The target is a putative MazG-type NTP pyrophosphohydrolase catalytic domain from a Parcubacteria group bacterium. The site is mostly helical, with an acidic stretch beside a hydrophobic patch, a few basic residues and a neighbouring loop. The binder is an antibody Fv, numbered sequentially along each chain. All structures and binding effects described here are computed, and none comes from experiment.

Target sequence: MTLEEFQKFIDEQDAFFRSLGKSASERERVLARTVKLSEELGELCDEVLASQGFQRAGKMETRDQNGLGDEFADVAIVTFLLAKSMNVDIMAALDRKVKKIKEKHNKQLESGSVA

Starting antibody: VH: EVQLVESGGGLVQPGGSLRLSCATSGYPEDIHSMHWVRQAPGKGLEWVASIKIFSDRLNYNQRFKGRFTISLDKSKRTAYLQMNSLRAEDTAVYYCASEAFRALAYWGQGTLVTVSS VL: DIQMTQSPSSLSASVGDRVTITCRASQSIRNFLRTRLHWYQQKPGKAPKVLISYASILRSGVPSRFSGSGSGTDFTLTISSLQPEDFATYYCQHRYGRLYTFGQGTKVEIK

Here is the predicted structure of the unmutated complex.
Amino acid sequence: MTLEEFQKFIDEQDAFFRSLGKSASERERVLARTVKLSEELGELCDEVLASQGFQRAGKMETRDQNGLGDEFADVAIVTFLLAKSMNVDIMAALDRKVKKIKEKHNKQLESGSVA
Amino acid sequence: EVQLVESGGGLVQPGGSLRLSCATSGYPEDIHSMHWVRQAPGKGLEWVASIKIFSDRLNYNQRFKGRFTISLDKSKRTAYLQMNSLRAEDTAVYYCASEAFRALAYWGQGTLVTVSS
Amino acid sequence: DIQMTQSPSSLSASVGDRVTITCRASQSIRNFLRTRLHWYQQKPGKAPKVLISYASILRSGVPSRFSGSGSGTDFTLTISSLQPEDFATYYCQHRYGRLYTFGQGTKVEIK
Repeated sequence: MTLEEFQKFIDEQDAFFRSLGKSASERERVLARTVKLSEELGELCDEVLASQGFQRAGKMETRDQNGLGDEFADVAIVTFLLAKSMNVDIMAALDRKVKKIKEKHNKQLESGSVA
Repeated sequence: EVQLVESGGGLVQPGGSLRLSCATSGYPEDIHSMHWVRQAPGKGLEWVASIKIFSDRLNYNQRFKGRFTISLDKSKRTAYLQMNSLRAEDTAVYYCASEAFRALAYWGQGTLVTVSS
Repeated sequence: DIQMTQSPSSLSASVGDRVTITCRASQSIRNFLRTRLHWYQQKPGKAPKVLISYASILRSGVPSRFSGSGSGTDFTLTISSLQPEDFATYYCQHRYGRLYTFGQGTKVEIK
């Protein structure tokens, strides 16, 4: 799956959730998605703790090999949905940030070799 | 204004099958998942299954060992519980409920399933 | 599964009494941010109604005489001054990972 395909999925999910709910304001949607992100992060952290042996389940339910990956995916999906609600082009923001970090590291390597 | 309405309950013989429906007028903005919870006469609440709304991830109480299947038709705003190989101990009121991020906040009125010969 | 055991199973009390119901998990449950333990009230013939979320957060519209506390394995629901409308069965419910577990319930009867 490309990032373009993922953004198209996010656009579709955003439209779908808008059709399911009432005429919620954009402010309400932003706040609800902010809360949703916090809950998804909590679910991810619970799964991480379980995968590292810090939390014992009752009957030691069979851990789904994709369970941890699903929690990471849920956090990513909600992050993109929240960004869309706030009119943030998250793909452009990621691209700019990655380029900036790479440029900074390249400059550090170039100046470090003079000493 | 979230309303949940269960339907499909009734009398069925042991070994039989039944499909419950849970229709909603809409989802709250903070919706997380849809659930089925049952209560046998004079007994406590027992969680059966859930489906996460935006990822379709399914979770089951292992006690039912694949006899019960939850599903969701988002376009119809209807959750389903398919119950197979029914036993007398499955006699209960079956509630649907929706989890918002602060508990099972919305409940239907329940539908009675009676399994008897 | 993590079992949730409520105590007592039933009680009788007078209007105005302070009532405390406990819920004990069979093992310590560590949720990252907030313990996903909730309290519900169920009146005869009705669906359950959530009273308290995350162990201690009172739901909107619930009278302030209800409060919750606890962590780890031990949780309490307190009714500071019992009223006639509080005749009901009370359930704790915990979520661990993908599993949801109710306590067996505590029936509160008004003398």

Residues labelled VH or VL belong to the antibody, and all others to the target. Each mutant is made from, and compared with, the best design so far, called the reference.

What does VH F101W do in CDR-H3, where the phenylalanine rests against Val35? The mutant scores level with the reference and is not kept. The tryptophan finds no steady partner, so its larger ring appears to add no useful packing.

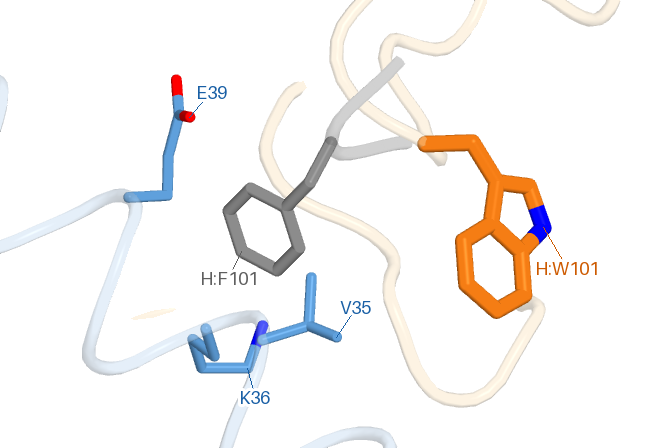
VH F101W near Val35, Lys36 and Glu39, with the old side chain gray, the new one orange and target residues blue. The close-ups each come from a single predicted structure, whose polar contacts are dashed; some don't hold up in repeat predictions, and the text doesn't count them.

How does VH D30W fare in CDR-H1, where the aspartate only grazes Ala32? Predicted affinity is essentially unchanged. The tryptophan also just grazes Ala32, suggesting that this position is too peripheral for charge or size to matter much.

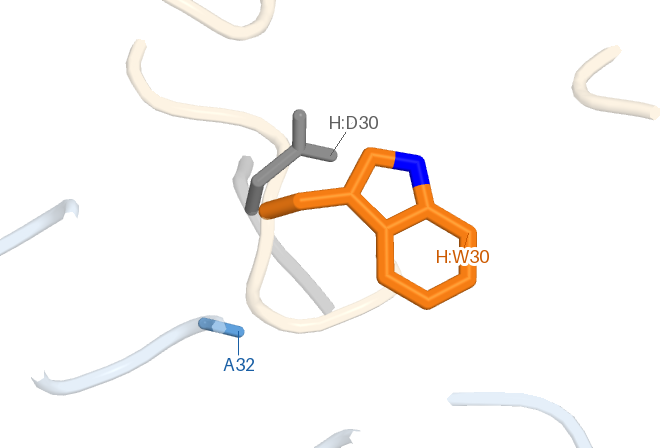
VH D30W beside Ala32.

What happens with VL Y54H, replacing a CDR-L2 tyrosine that hydrogen-bonds to Glu39? The modelled interaction is about as strong as before, and the starting design remains the reference. The shorter histidine makes no lasting contact, so that hydrogen bond seems dispensable.

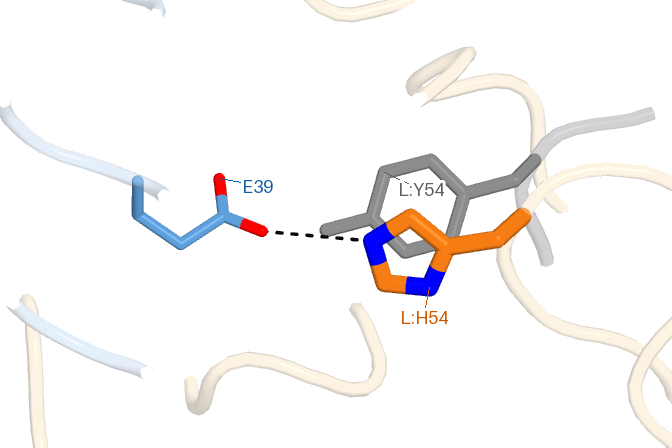
VL Y54H beside Glu39.

What is the effect of VH A100K, at a CDR-H3 alanine with no steady target contact? Predicted affinity increases, and this mutant becomes the reference. The lysine has no steady contact either. Elsewhere, VH Glu29 gains packing with Phe17 and Arg33 and a salt bridge to Arg33, while VL Arg36 loses its bridge to Glu39. Added positive charge near an acidic site, or a shift in the loop, might help, but no direct contact explains the gain.

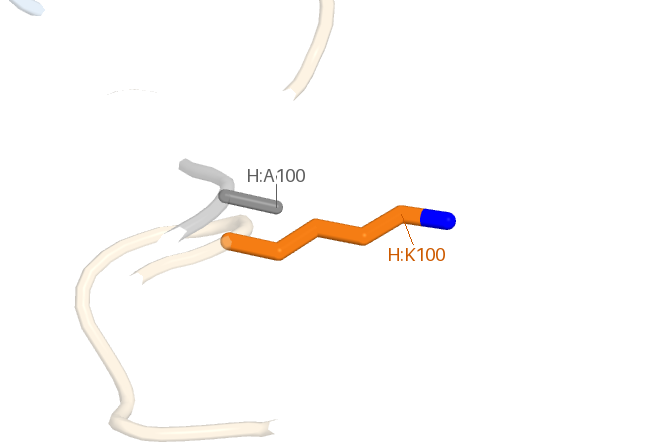
VH A100K, with no target residue close enough to be drawn.

How does VL Y96F/L99R affect CDR-L3? VL Tyr96 lies against Asp46 and Gln55 and hydrogen-bonds to the Asp46 backbone, while VL Leu99 has no regular partner. The score hardly moves, and the pair is set aside. The phenylalanine loses the hydrogen bond but retains the packing and adds Ala57, and the arginine reaches Gly58. The ring may matter more than its hydroxyl.

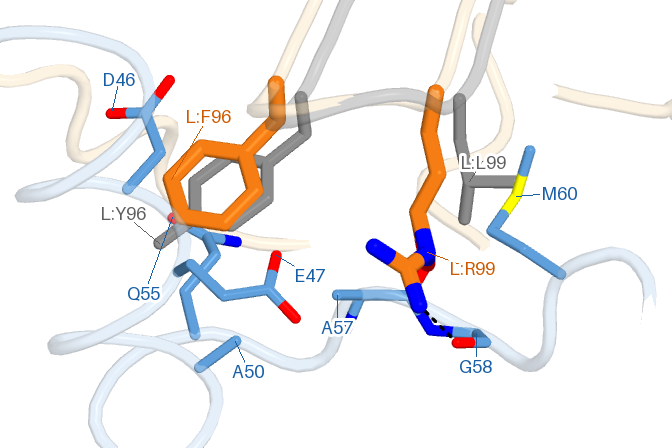
VL Y96F/L99R with Asp46, Gln55, Ala57 and Gly58.

What follows from VH F54D/F101Y? VH Phe54, in CDR-H2, nestles among Phe17, Ile77, Val78 and Leu81 and also touches Lys36, Glu40 and Asp74, while VH Phe101 meets Val35. The mutant is inferior by the score. The tyrosine still meets Val35. The aspartate gains a salt bridge to Lys36 and a backbone hydrogen bond with Gln13, but of the old hydrophobic partners it keeps only Phe17. Vacating that pocket and placing a carboxylate near other acids is the likely cost, although neither substitution is tested alone.

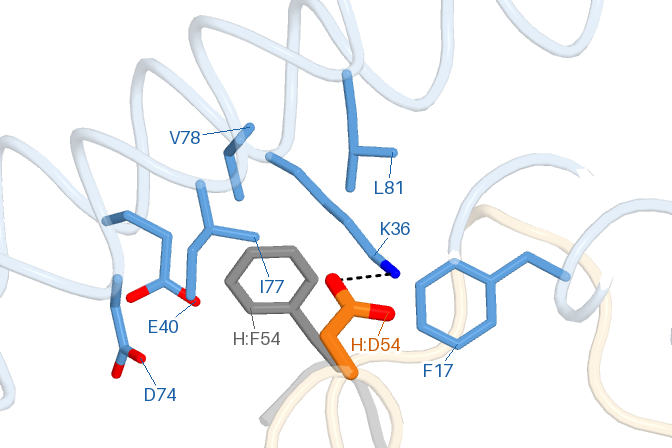
VH F54D among Phe17, Lys36, Asp74, Ile77, Val78 and Leu81.

What comes of VH E29W/K52G/F54W with VL R36K? VH Glu29 forms salt bridges with Arg29 and Arg33, and VH Lys52 with Glu40, Glu43 and Asp74. VH Phe54 fills the pocket, and VL Arg36 brushes Gly42 and Asp46. By the model, this mutant is far less likely to bind. It cannot be placed reliably on the target, so its contacts are unknown. Removing two sets of salt bridges while enlarging the pocket residue could be responsible, but the four effects cannot be separated.

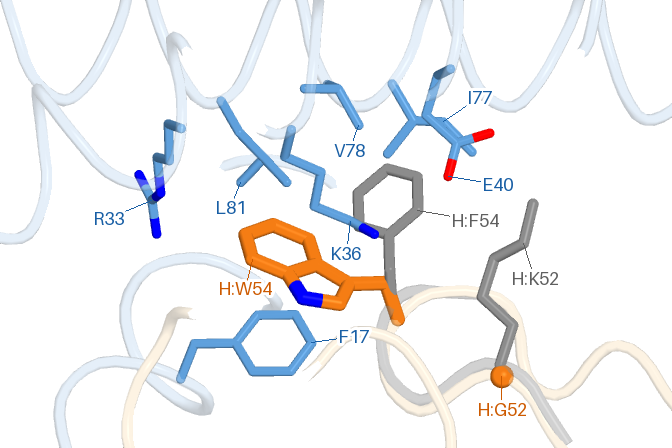
VH F54W and K52G with Phe17, Lys36, Glu40, Ile77, Val78 and Leu81.

How does VH R102F compare, given that this CDR-H3 arginine lies along Glu39 and Glu43 and forms a salt bridge with the latter? It scores about the same as the reference, which stays in place. The phenylalanine covers Glu39, Gly42 and Glu43. Packing may make up for the lost charge pair, particularly as other antibody residues also serve Glu43.

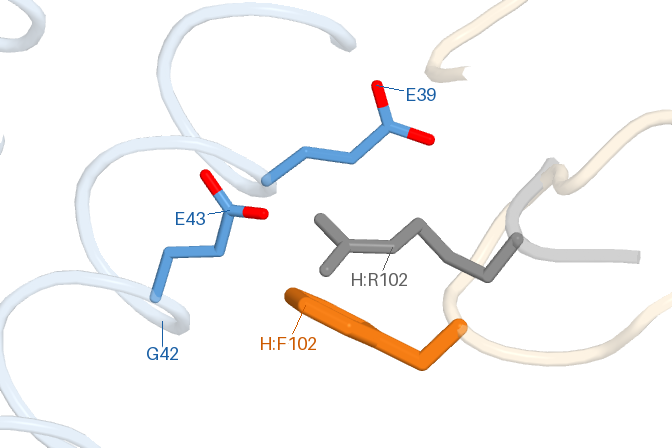
VH R102F against Glu39, Gly42 and Glu43.

What does the light chain make of VL R30A/N31G/R36Y/R98K? VL Arg30 has a backbone hydrogen bond with Gln55, VL Asn31 hydrogen-bonds to Asp46, VL Arg36 skims Gly42 and Asp46, and VL Arg98 pairs with Asp64 and Glu71. Predicted affinity holds steady, and none of these is adopted. The alanine loses contact, the glycine and tyrosine touch only lightly, and the lysine keeps just the Glu71 bridge. VL Arg95 trades Glu43 for Asp46, so this side of the interface seems able to rearrange its polar contacts at little cost.

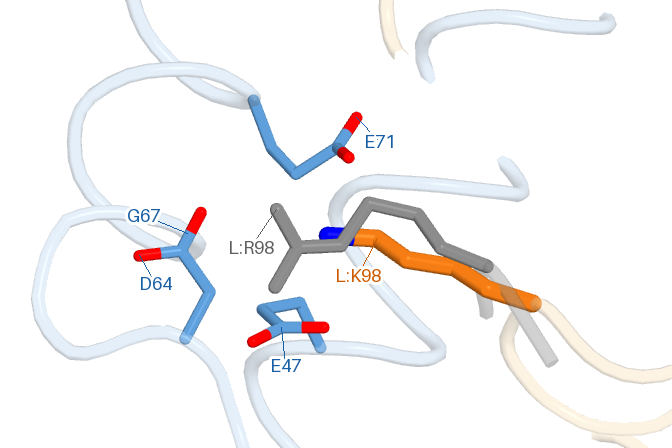
VL R98K with Glu47, Asp64, Gly67 and Glu71.

What is the result of VH E29Y/R57F? VH Glu29 pairs with Arg29 and Arg33, while VH Arg57 in CDR-H2 forms salt bridges with Asp70, Glu71 and Asp74 and a hydrogen bond to the Gly67 backbone. The modelled interaction gets much weaker, and no dependable binding arrangement emerges. Neutral rings cannot form these salt bridges, which is the probable reason. This is the second severe drop involving an aromatic at VH 29, though both mutants also remove a basic CDR-H2 residue.

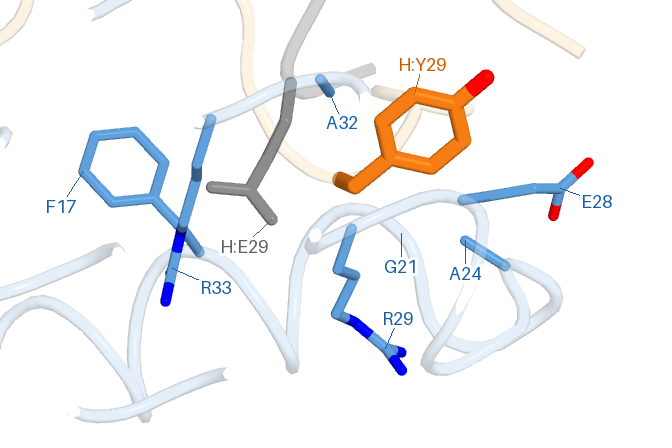
VH E29Y with Phe17, Arg29, Ala32 and Arg33.

How does VH F101L combine with VL R95N/Y96F/L99R? VH Phe101 touches Val35, VL Arg95 forms a salt bridge with Glu43, VL Tyr96 contacts Asp46 and Gln55, and VL Leu99 has no steady partner. The mutant is superior by the score, and all four substitutions pass into the new reference. VH Leu101 lightly touches Val35 and Glu39, and VL Asn95 grazes Asp46. VL Phe96 now lies against Asp46 and Leu49, and VL Phe32 also reaches Leu49, while VL Arg99 sits near the like-charged Arg56. Better hydrophobic packing around Leu49 may be the benefit. Since VL Y96F/L99R alone made no difference, the gain seems to need at least one of the other two substitutions.

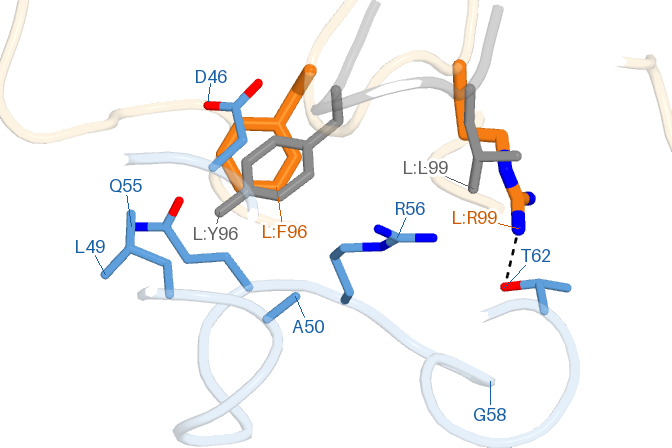
VL Y96F and L99R with Asp46, Leu49, Gln55 and Arg56.

What does VL R36K do by itself, now that this CDR-L1 arginine forms a salt bridge with Asp46? The mutant is about equally likely to bind, by the model, and the arginine stays. Lysine makes the same bridge, so the two bases appear interchangeable here. This also makes it an unlikely cause of the earlier drop that included it.

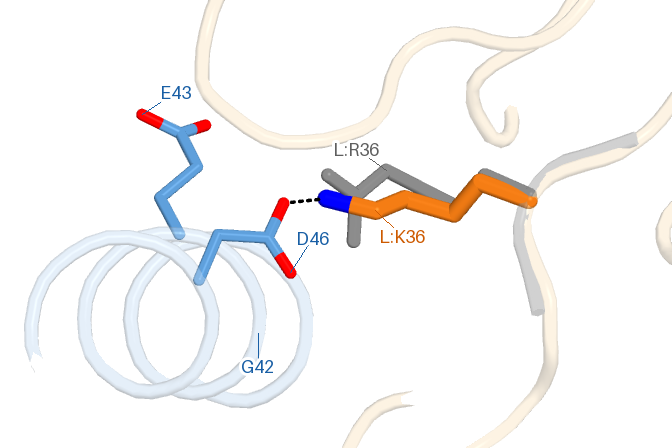
VL R36K with Gly42, Glu43 and Asp46.

What happens with VL S28V, at a CDR-L1 serine currently without a stable contact? The score is much the same, leaving the reference unchanged. The valine makes a backbone hydrogen bond with Gln55, and the VL N-terminus engages the same target loop, but VL Phe32 and VL Phe96 both leave Leu49. These gains and losses may cancel.

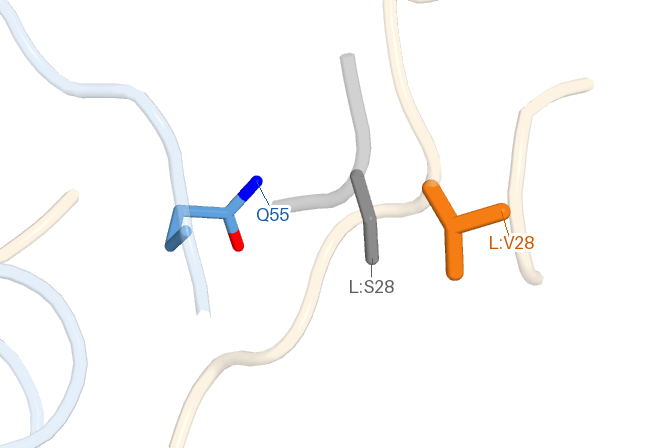
VL S28V beside Gln55.

How does VH S55Y fare next to the pocket, where the serine makes slight contact with Asp74? Predicted affinity decreases. The tyrosine hydrogen-bonds to the Asp74 backbone and lies against Asp74 and Ile77, while VH Phe54 loses its own contact with Asp74. The new ring may crowd its neighbour, a reminder that added contacts need not improve a design.

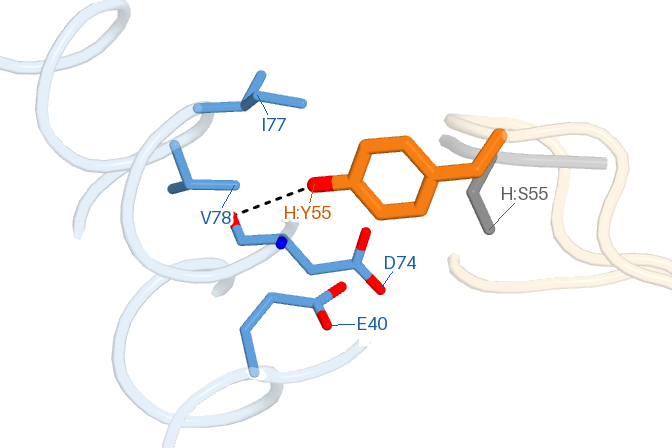
VH S55Y with Glu40, Asp74, Ile77 and Val78.

What is the effect of VH L101R with VL R99Q? VH Leu101 is in light contact with Val35 and Glu39, and VL Arg99 lies close to Arg56. The mutant scores above the reference and replaces it. VH Arg101 just reaches Glu39, VL Gln99 brushes Arg56, and VL Arg98 gains a salt bridge to Asp64. Moving a positive charge away from a basic residue and adding one near an acid plausibly improves the electrostatics, though neither substitution is isolated.

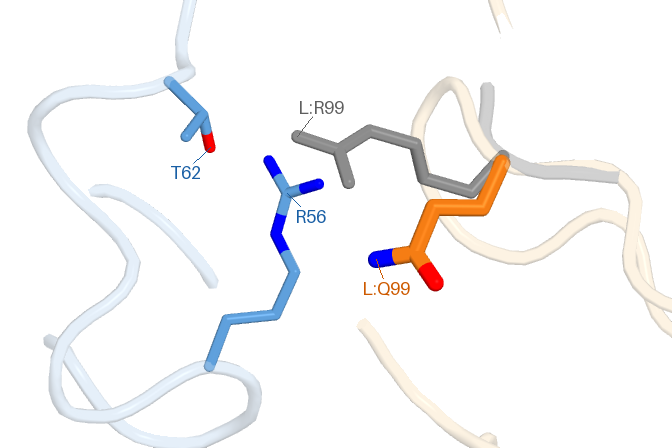
VL R99Q near Arg56 and Thr62.

What comes of VH F54L with VL Q99R, changing the pocket phenylalanine and the glutamine that brushes Arg56? The modelled interaction is roughly as strong as before, and the reference stands. The leucine keeps Phe17, Asp74 and Val78 and adds Glu40, but loses Lys36, Ile77 and Leu81, so a smaller hydrophobic side chain seems adequate. The restored arginine has no steady contact. Its return at no clear cost casts doubt on relief of repulsion as the sole explanation for the previous gain.

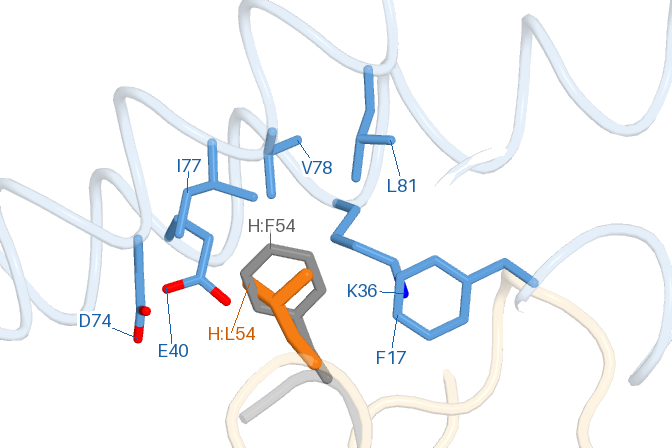
VH F54L among Phe17, Glu40, Asp74, Ile77, Val78 and Leu81.

The best design overall carries VH A100K/F101R and VL R95N/Y96F/L99Q. It scores far above the starting antibody, although its predicted interface is only moderately confident.

Final antibody: VH: EVQLVESGGGLVQPGGSLRLSCATSGYPEDIHSMHWVRQAPGKGLEWVASIKIFSDRLNYNQRFKGRFTISLDKSKRTAYLQMNSLRAEDTAVYYCASEKRRALAYWGQGTLVTVSS VL: DIQMTQSPSSLSASVGDRVTITCRASQSIRNFLRTRLHWYQQKPGKAPKVLISYASILRSGVPSRFSGSGSGTDFTLTISSLQPEDFATYYCQHNFGRQYTFGQGTKVEIK

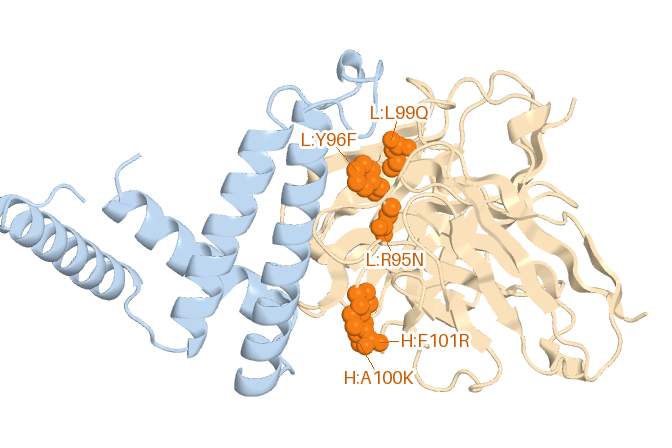
The final complex, with the target pale blue, the antibody pale orange and side chains that differ from the start shown as orange spheres.

For this target, the predictions favor a hydrophobic anchor surrounded by complementary charges. VH 54 suits phenylalanine, or apparently leucine, in the pocket formed by Phe17, Ile77, Val78 and Leu81, with a small neighbour at VH 55. Basic side chains at VH 52 and VH 57 engage Glu40, Glu43, Glu71 and Asp74, and a glutamate at VH 29 meets Arg29 and Arg33. The importance of these three charges is inferred from combined substitutions. Positive charge in CDR-H3 is also favored, most clearly lysine at VH 100, even without direct contact.

On the light chain, the best design places the phenylalanines at VL 32 and VL 96 against Leu49, a base at VL 36 beside Asp46, and VL Arg98 among Glu47, Asp64 and Glu71. The polar contacts on this side tolerate considerable change. The predictions argue against an acid in the hydrophobic pocket, a bulky ring at VH 55, and replacing the charges at VH 29 and in CDR-H2 with neutral residues. Tryptophan at the lightly engaged VH 30 or VH 101 brings no predicted benefit.